The target was a bacterial protein of the pyridoxamine 5'-phosphate oxidase family, with this sequence: MPELLDREAILREAVELARTQHGGALATMHAEDGTPYLTFVLFHLRDDGTVLFASAARSQHARNIAATPEVSFLVDNREVIRKDWTAFDRLVIEGRAVEVPARDQRHELYLRELGAKDRLTAHFISRGELYCIIPRRIVLMKGIDGGRHVADFGGAE

The starting binder was a 66-residue minibinder: HLSYEEQLEELMEKMDPLADKMDELSDDDGSNEEYDAADDEYDSLEQIAVVVLSMAEEENAARRRQ

Computed backbone of the complex, before any changes:
Amino acid sequence: MPELLDREAILREAVELARTQHGGALATMHAEDGTPYLTFVLFHLRDDGTVLFASAARSQHARNIAATPEVSFLVDNREVIRKDWTAFDRLVIEGRAVEVPARDQRHELYLRELGAKDRLTAHFISRGELYCIIPRRIVLMKGIDGGRHVADFGGAE
Amino acid sequence: HLSYEEQLEELMEKMDPLADKMDELSDDDGSNEEYDAADDEYDSLEQIAVVVLSMAEEENAARRRQ
Repeated sequence: MPELLDREAILREAVELARTQHGGALATMHAEDGTPYLTFVLFHLRDDGTVLFASAARSQHARNIAATPEVSFLVDNREVIRKDWTAFDRLVIEGRAVEVPARDQRHELYLRELGAKDRLTAHFISRGELYCIIPRRIVLMKGIDGGRHVADFGGAE
Repeated sequence: HLSYEEQLEELMEKMDPLADKMDELSDDDGSNEEYDAADDEYDSLEQIAVVVLSMAEEENAARRRQ
């Protein structure tokens, strides 16, 4: 029987999963015609469920976000999982992506946190703009038998 | 041959000129087609670099266990 997780426990486990991973898949809607678009981004997951990433403002996904900020982000523990596929955890974060410009009070802190994630991220962080995904909903799938856990963060919006 | 750390550095060196090209195209109001092509190549190398980085981190962890 899967252990029941409350929101705080879901966040803690999501953050622990994300700490072991350098990148994830970001789903956006094409600015031009609203069709789906996928890209891979380097990221950091904050303790409060906010996703941080940096991307050039001219990238397709950044243009998409400017038109339609609702996004989905997928990460799993594939980088560290080995022979024990029953421990394969998957995480989906649904929310709104917004730019965190230099004038934003959070900019300096978020940039420092993202740059501390790993040296690959640190090397390229200055070439783009800073974005965050404000979570509306986090879905954590734990292994094969650990269940589906959902954390909600907002109202109707 | 090259260690995973050295391989990662080589990948980052390949990514740097693509990032520079993307910056240049943005500054010169270059075509979206040219920009997206450079970005696709950059993203492809980035995904490979993540794998190599994970291998380097595992290699370092294995050395610490000895």

Let's get our bearings at the site. On one side, the target presented a helix carrying R119, L120, H123, F124 and R127. Nearby lay its strand residues F40 and L42 and its loop residues H22, E79 and R82, with R58 and R63 farther along. The binder's first helix ran along the target helix, its connecting loop met target R58, and its second helix stretched from target R63 to R82. Every structure and outcome here was computed, and only experiments could confirm them.

We began with L8A/A19E/A49N/S54D. Binder L8, A19 and A49 had rested against target R119, R127 and L120, respectively, and S54 had hydrogen-bonded to target E79. After these mutations, the binder was predicted to hold on far more loosely than the starting design. No reliable pose emerged, though an aspartate facing a glutamate was one plausible liability.

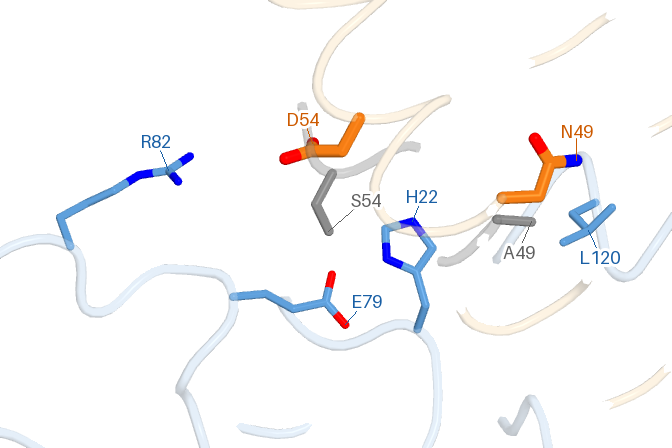
S54D and A49N near target H22, E79, R82 and L120, with old side chains gray, new ones orange and target residues blue. These views use one predicted model apiece and draw its polar contacts as dashes; the text follows the consensus of the predictions, so the two can differ.

D20K/Y35E replaced an aspartate paired with target R127 and a tyrosine lying against target R58. This variant was expected to bind much more weakly than the starting design. It could not be placed with confidence. Lysine may have repelled the arginine, and glutamate lacked tyrosine's broad packing face.

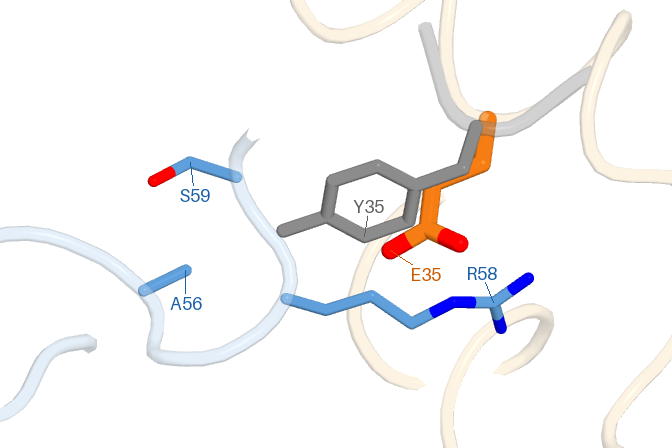
Y35E, laid onto the earlier design's pose, near target A56, R58 and S59.

Y35H/D36T changed the same tyrosine, along with an aspartate salt-bridged to target R63. All told, the variant bound more weakly in the prediction. H35 still lay against target R58 and hydrogen-bonded to its backbone, but T36 found no lasting partner. Binder G30 and N32 lost their bonds to that arginine, and new contacts, including binder D27 with target R63, apparently did not compensate.

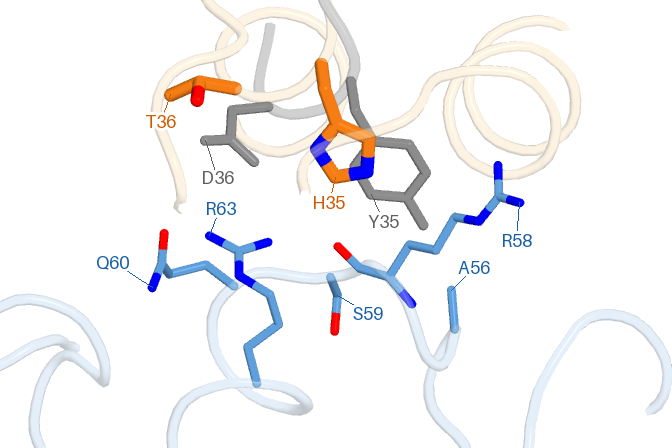
Y35H and D36T near target R58, S59, Q60 and R63.

In A49F/E57T, the alanine had touched target L120 and the glutamate had hydrogen-bonded to target H22. Introducing the pair sharply decreased predicted affinity. F49 still met target L120, but T57 disengaged, and binder L53 and S54 lost contact with target D118 and E79. The bulky ring or the lost hydrogen bond may have unseated this stretch.

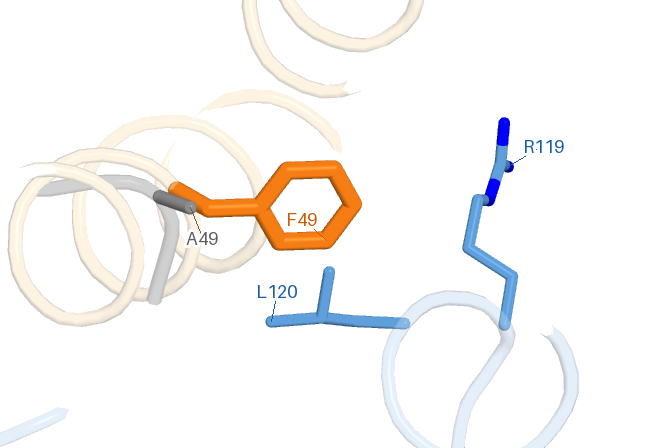
A49F near target R119 and L120.

D23E/V50A altered a partner of target R127 and a valine nestled against target H22, F40 and E79. The computed effect on target engagement was an improvement, making this the best design so far. E23 kept the salt bridge, and A50 touched only target F40. Binder D16 now also paired with target R127, while L8 left target R119. The smaller residue may have eased the fit, or the longer acid may have reached better.

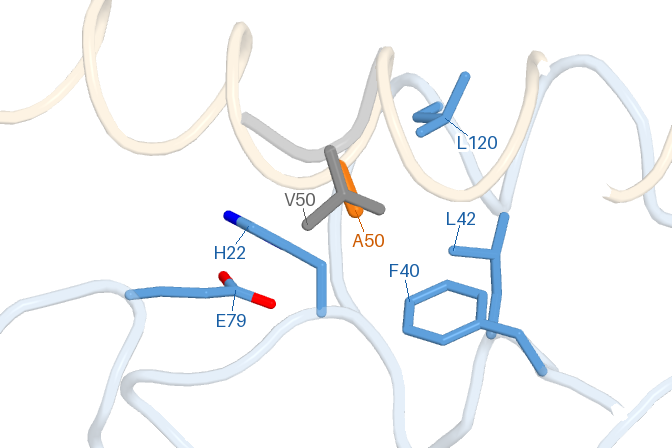
V50A near target H22, F40, L42, E79 and L120.

From that design came M15L/D40R. The methionine had leaned on target F124, and the aspartate had only grazed target Y37. With these mutations, the modelled grip was about as tight as that of the best design so far. L15 preserved the hydrophobic contact and R40 engaged nothing consistently, which probably explains why little changed. Neither was kept.

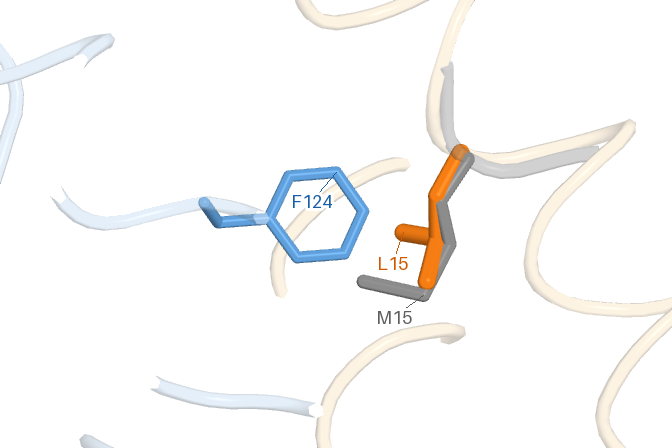
M15L beside target F124.

A49L/L53D changed the alanine against target L120 and a leucine against target H22, D118 and R119. The variant was predicted to show much weaker binding. L49 reached target F124 as well, and D53 bonded to target H22 and R119. But in the binder's first helix, M12, D16 and A19 lost contacts with target L120, H123 and R127, suggesting that the local gains disturbed the wider fit.

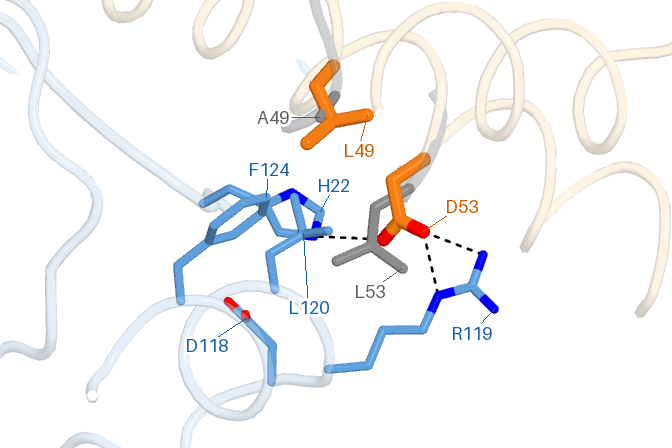
L53D and A49L near target H22, D118, R119, L120 and F124.

In M12L/E46L, the methionine had covered target L120 and H123, and the glutamate had touched target L42. Overall, the modelled binding was about the same, and the variant was set aside. L12 shifted to target H123 and F124, while L46 met target F40, L42, L120 and F124. Notice that this wider hydrophobic contact brought no evident net gain.

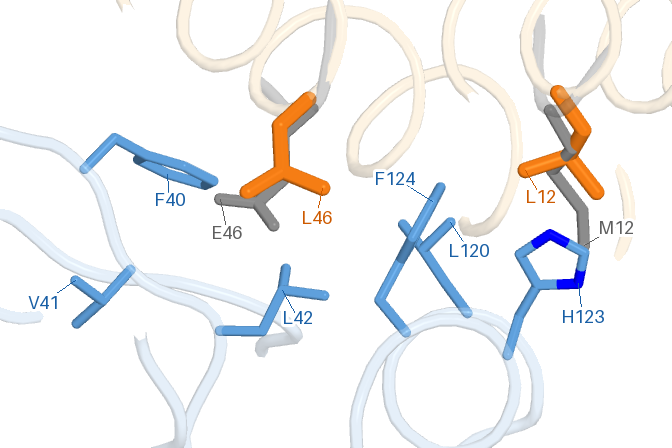
E46L and M12L near target F40, L42, L120, H123 and F124.

M12Q/Y35D revisited that methionine and the tyrosine on target R58. These mutations greatly lowered predicted affinity. There was no trustworthy pose to inspect, but both traded a packing side chain for a more polar one, a plausible cost.

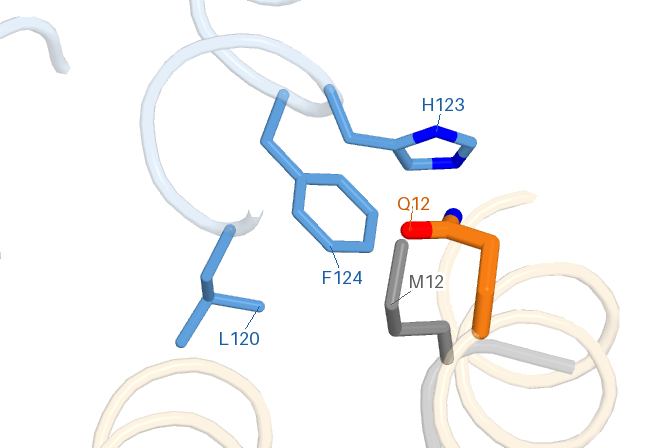
M12Q, laid onto the earlier design's pose, near target L120, H123 and F124.

M12T/D16S/Y35R/E57D changed those positions again, plus the aspartate bonded to target H123 and R127 and the glutamate bonded to target H22. Predicted engagement fell far below that of the best design so far. T12 touched target H123 and F124, S16 retained only a bond involving backbone atoms with target R127, and D57 switched to target R119. R35 brought positive charge close to target R58 and R63, and binder E23 lost its salt bridge. Poorer charge matching probably contributed.

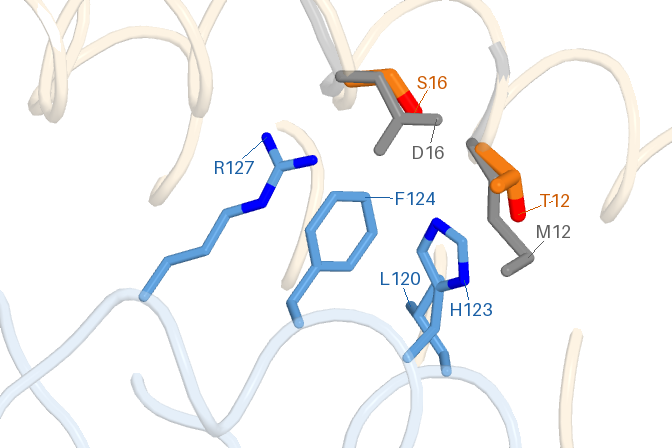
M12T and D16S near target L120, H123, F124 and R127.

S26A/Y35H/A49L/A50M replaced a serine brushing target R58, the tyrosine against it, and the alanines on target L120 and F40. The resulting binder was expected to hold on much more loosely. Its pose was uncertain, although enlarging neighboring alanines could well have crowded the interface.

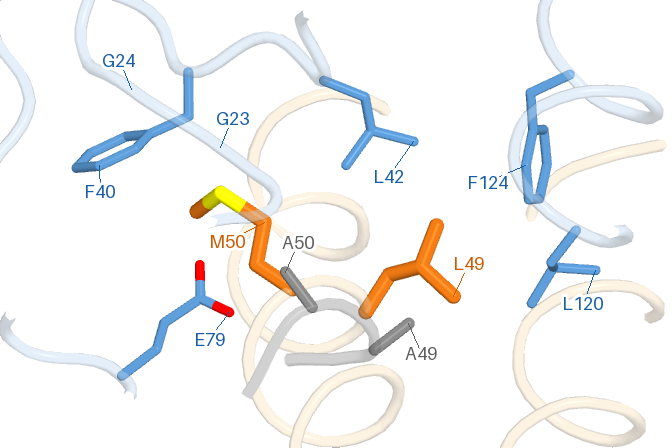
A50M and A49L near target F40, L42, E79, L120 and F124.

E5K/E57R reversed the charges of glutamates bonded to target R119 and H22. The calculations pointed to weaker binding. K5 now faced the like charge of target R119, which paired with binder E9 instead. R57 traded target H22 for E79 and the backbone of T20. Either the repulsion or that trade could have been responsible.

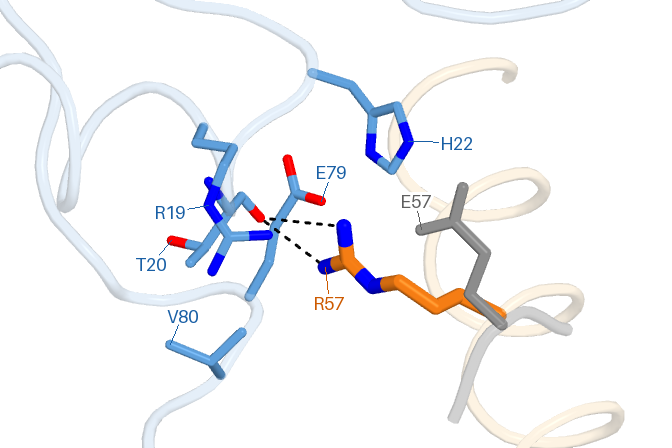
E57R near target R19, T20, H22, E79 and V80.

In Y42K/E46R/L53M/S54D, the old residues had contacted target F124, L42, the H22 region and E79, respectively. Taken together, the mutations gave far weaker predicted binding. R46 bonded to the backbone of target F40 and M53 still packed, but K42 lost its contact. D54 sat near negative target E79 and bonded to target H22, which binder E57 released. Lost aromatic packing and charge repulsion were likely costs.

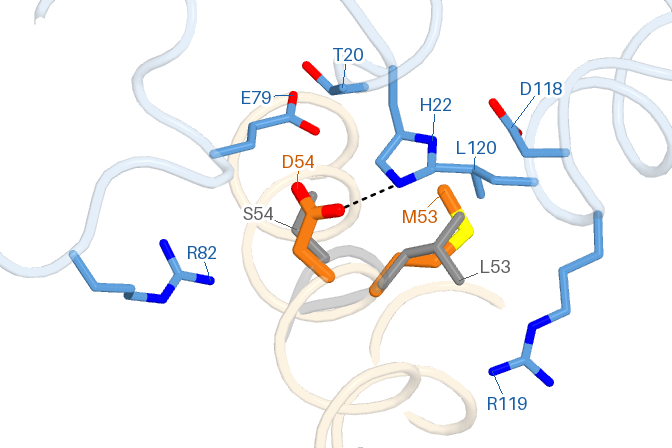
L53M and S54D near target H22, E79, R82, D118 and L120.

E5D/M22R shortened the acid paired with target R119 and replaced a methionine skimming target A56. Introducing them increased predicted affinity, and this became the best design so far. D5 kept the salt bridge, while R22 only brushed target A56 and R127. Binder L8 regained target R119 and M12 added target F124, so the first helix may have settled more snugly.

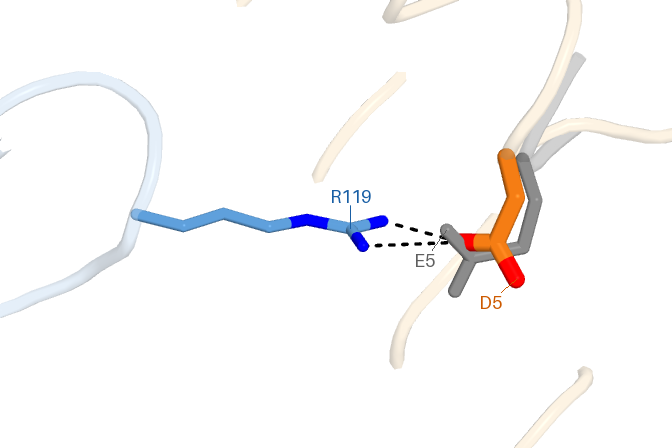
E5D beside target R119.

On that background, M12L/Y42F/E46N/Q47E changed the methionine on target L120, H123 and F124, and residues touching target F124, L42 and F40, respectively. Computed engagement was comparable, and nothing was carried forward. Packing largely survived, though L12 lost target L120, and binder D16 and S54 lost their links to target R127 and E79. The retained ring at F42 suggested that tyrosine's hydroxyl was dispensable.

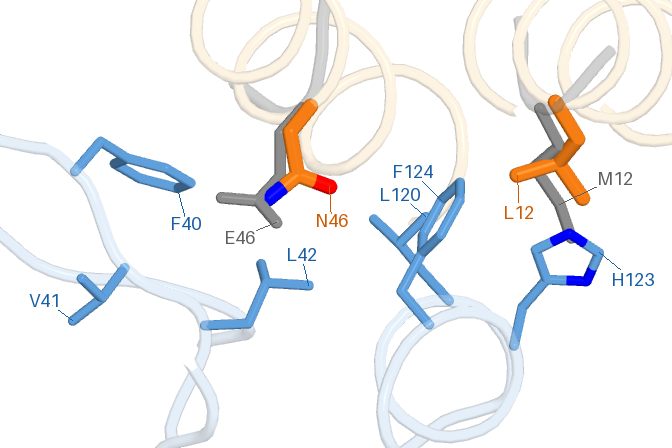
M12L and E46N near target F40, L42, L120, H123 and F124.

In S26D/D27Q/G30S/E46Q, S26 had grazed target R58, D27 had no steady partner, G30 had made a backbone hydrogen bond to target R58, and E46 had touched target L42. Afterward, the binder was predicted to hold on more tightly, becoming the best design so far. D26 formed a salt bridge with target R58, S30 and Q46 preserved the old contacts, and Q27 stayed free. Binder N32 also reached target R63. The new charge pair was an attractive explanation, but it was never tested alone.

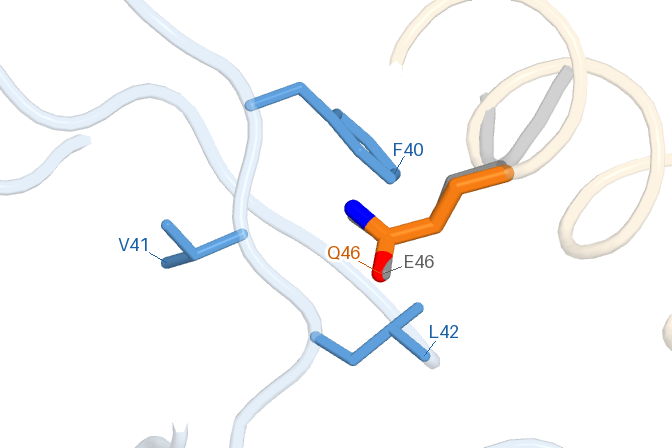
E46Q near target F40, V41 and L42.

From there, Q46N/Q47E altered the glutamines against target L42 and F40. Binding was expected to be on par with the best design so far, so the glutamines stayed. Both contacts persisted, suggesting some latitude in length and charge here.

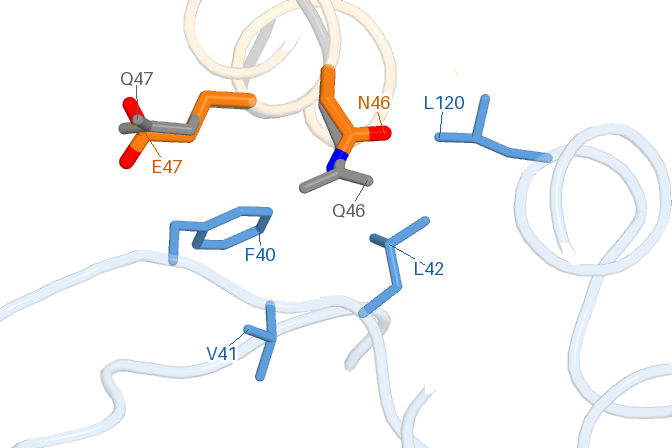
Q46N and Q47E near target F40, V41, L42 and L120.

A19I/D39N replaced an alanine against target R127 and an aspartate lightly touching target S59 and Q60. On balance, this variant bound more weakly in the model. I19 added target F124 and N39 still brushed target S59, but binder D16 lost its salt bridge to target R127. The branched side chain may have displaced the arginine, although that bridge had also vanished in a variant with comparable predicted binding.

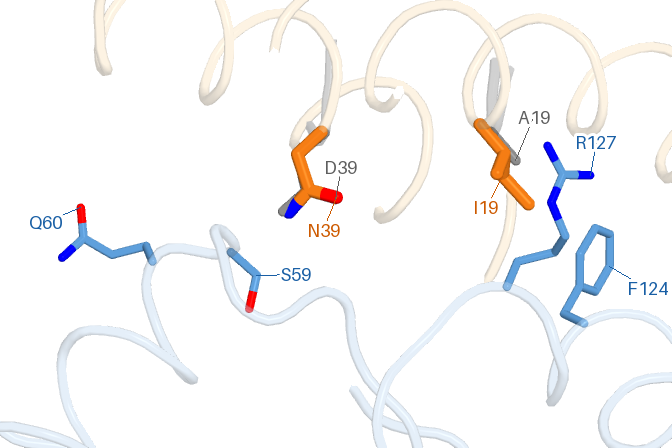
A19I and D39N near target S59, Q60, F124 and R127.

The best design overall therefore carried E5D/M22R/D23E/S26D/D27Q/G30S/E46Q/V50A. It had a confidently modelled interface and was predicted to bind far better than the start.

Its sequence was: HLSYDEQLEELMEKMDPLADKREELDQDDSSNEEYDAADDEYDSLQQIAAVVLSMAEEENAARRRQ

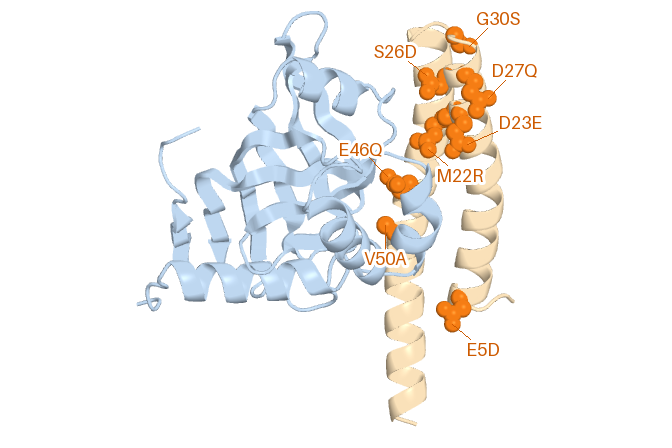
The final complex, with the target pale blue, the binder pale orange and side chains that differ from the start as orange spheres.

So what does this target want? Because the mutations came in groups, the lessons are inferences. The predictions favor acids facing its arginines: binder position 5 for R119, positions 16, 20 and 23 for R127, 26 for R58, and 36 for R63. They favor methionine or leucine at binder positions 12 and 15 and an aromatic ring at 42, around target F124. They also favor keeping binder Y35 against target R58, L53 against target H22, and the hydrogen bonds from binder S54 and E57 to target E79 and H22.

Alanine suits binder positions 19, 49 and 50, while 46 and 47 appear more forgiving. The predictions argue against bulk at those alanines, positive charge facing the target's arginines, and an acid at binder position 54 beside target E79. Above all, they favor side chains that leave both helices well seated, even over ones that make more contacts locally.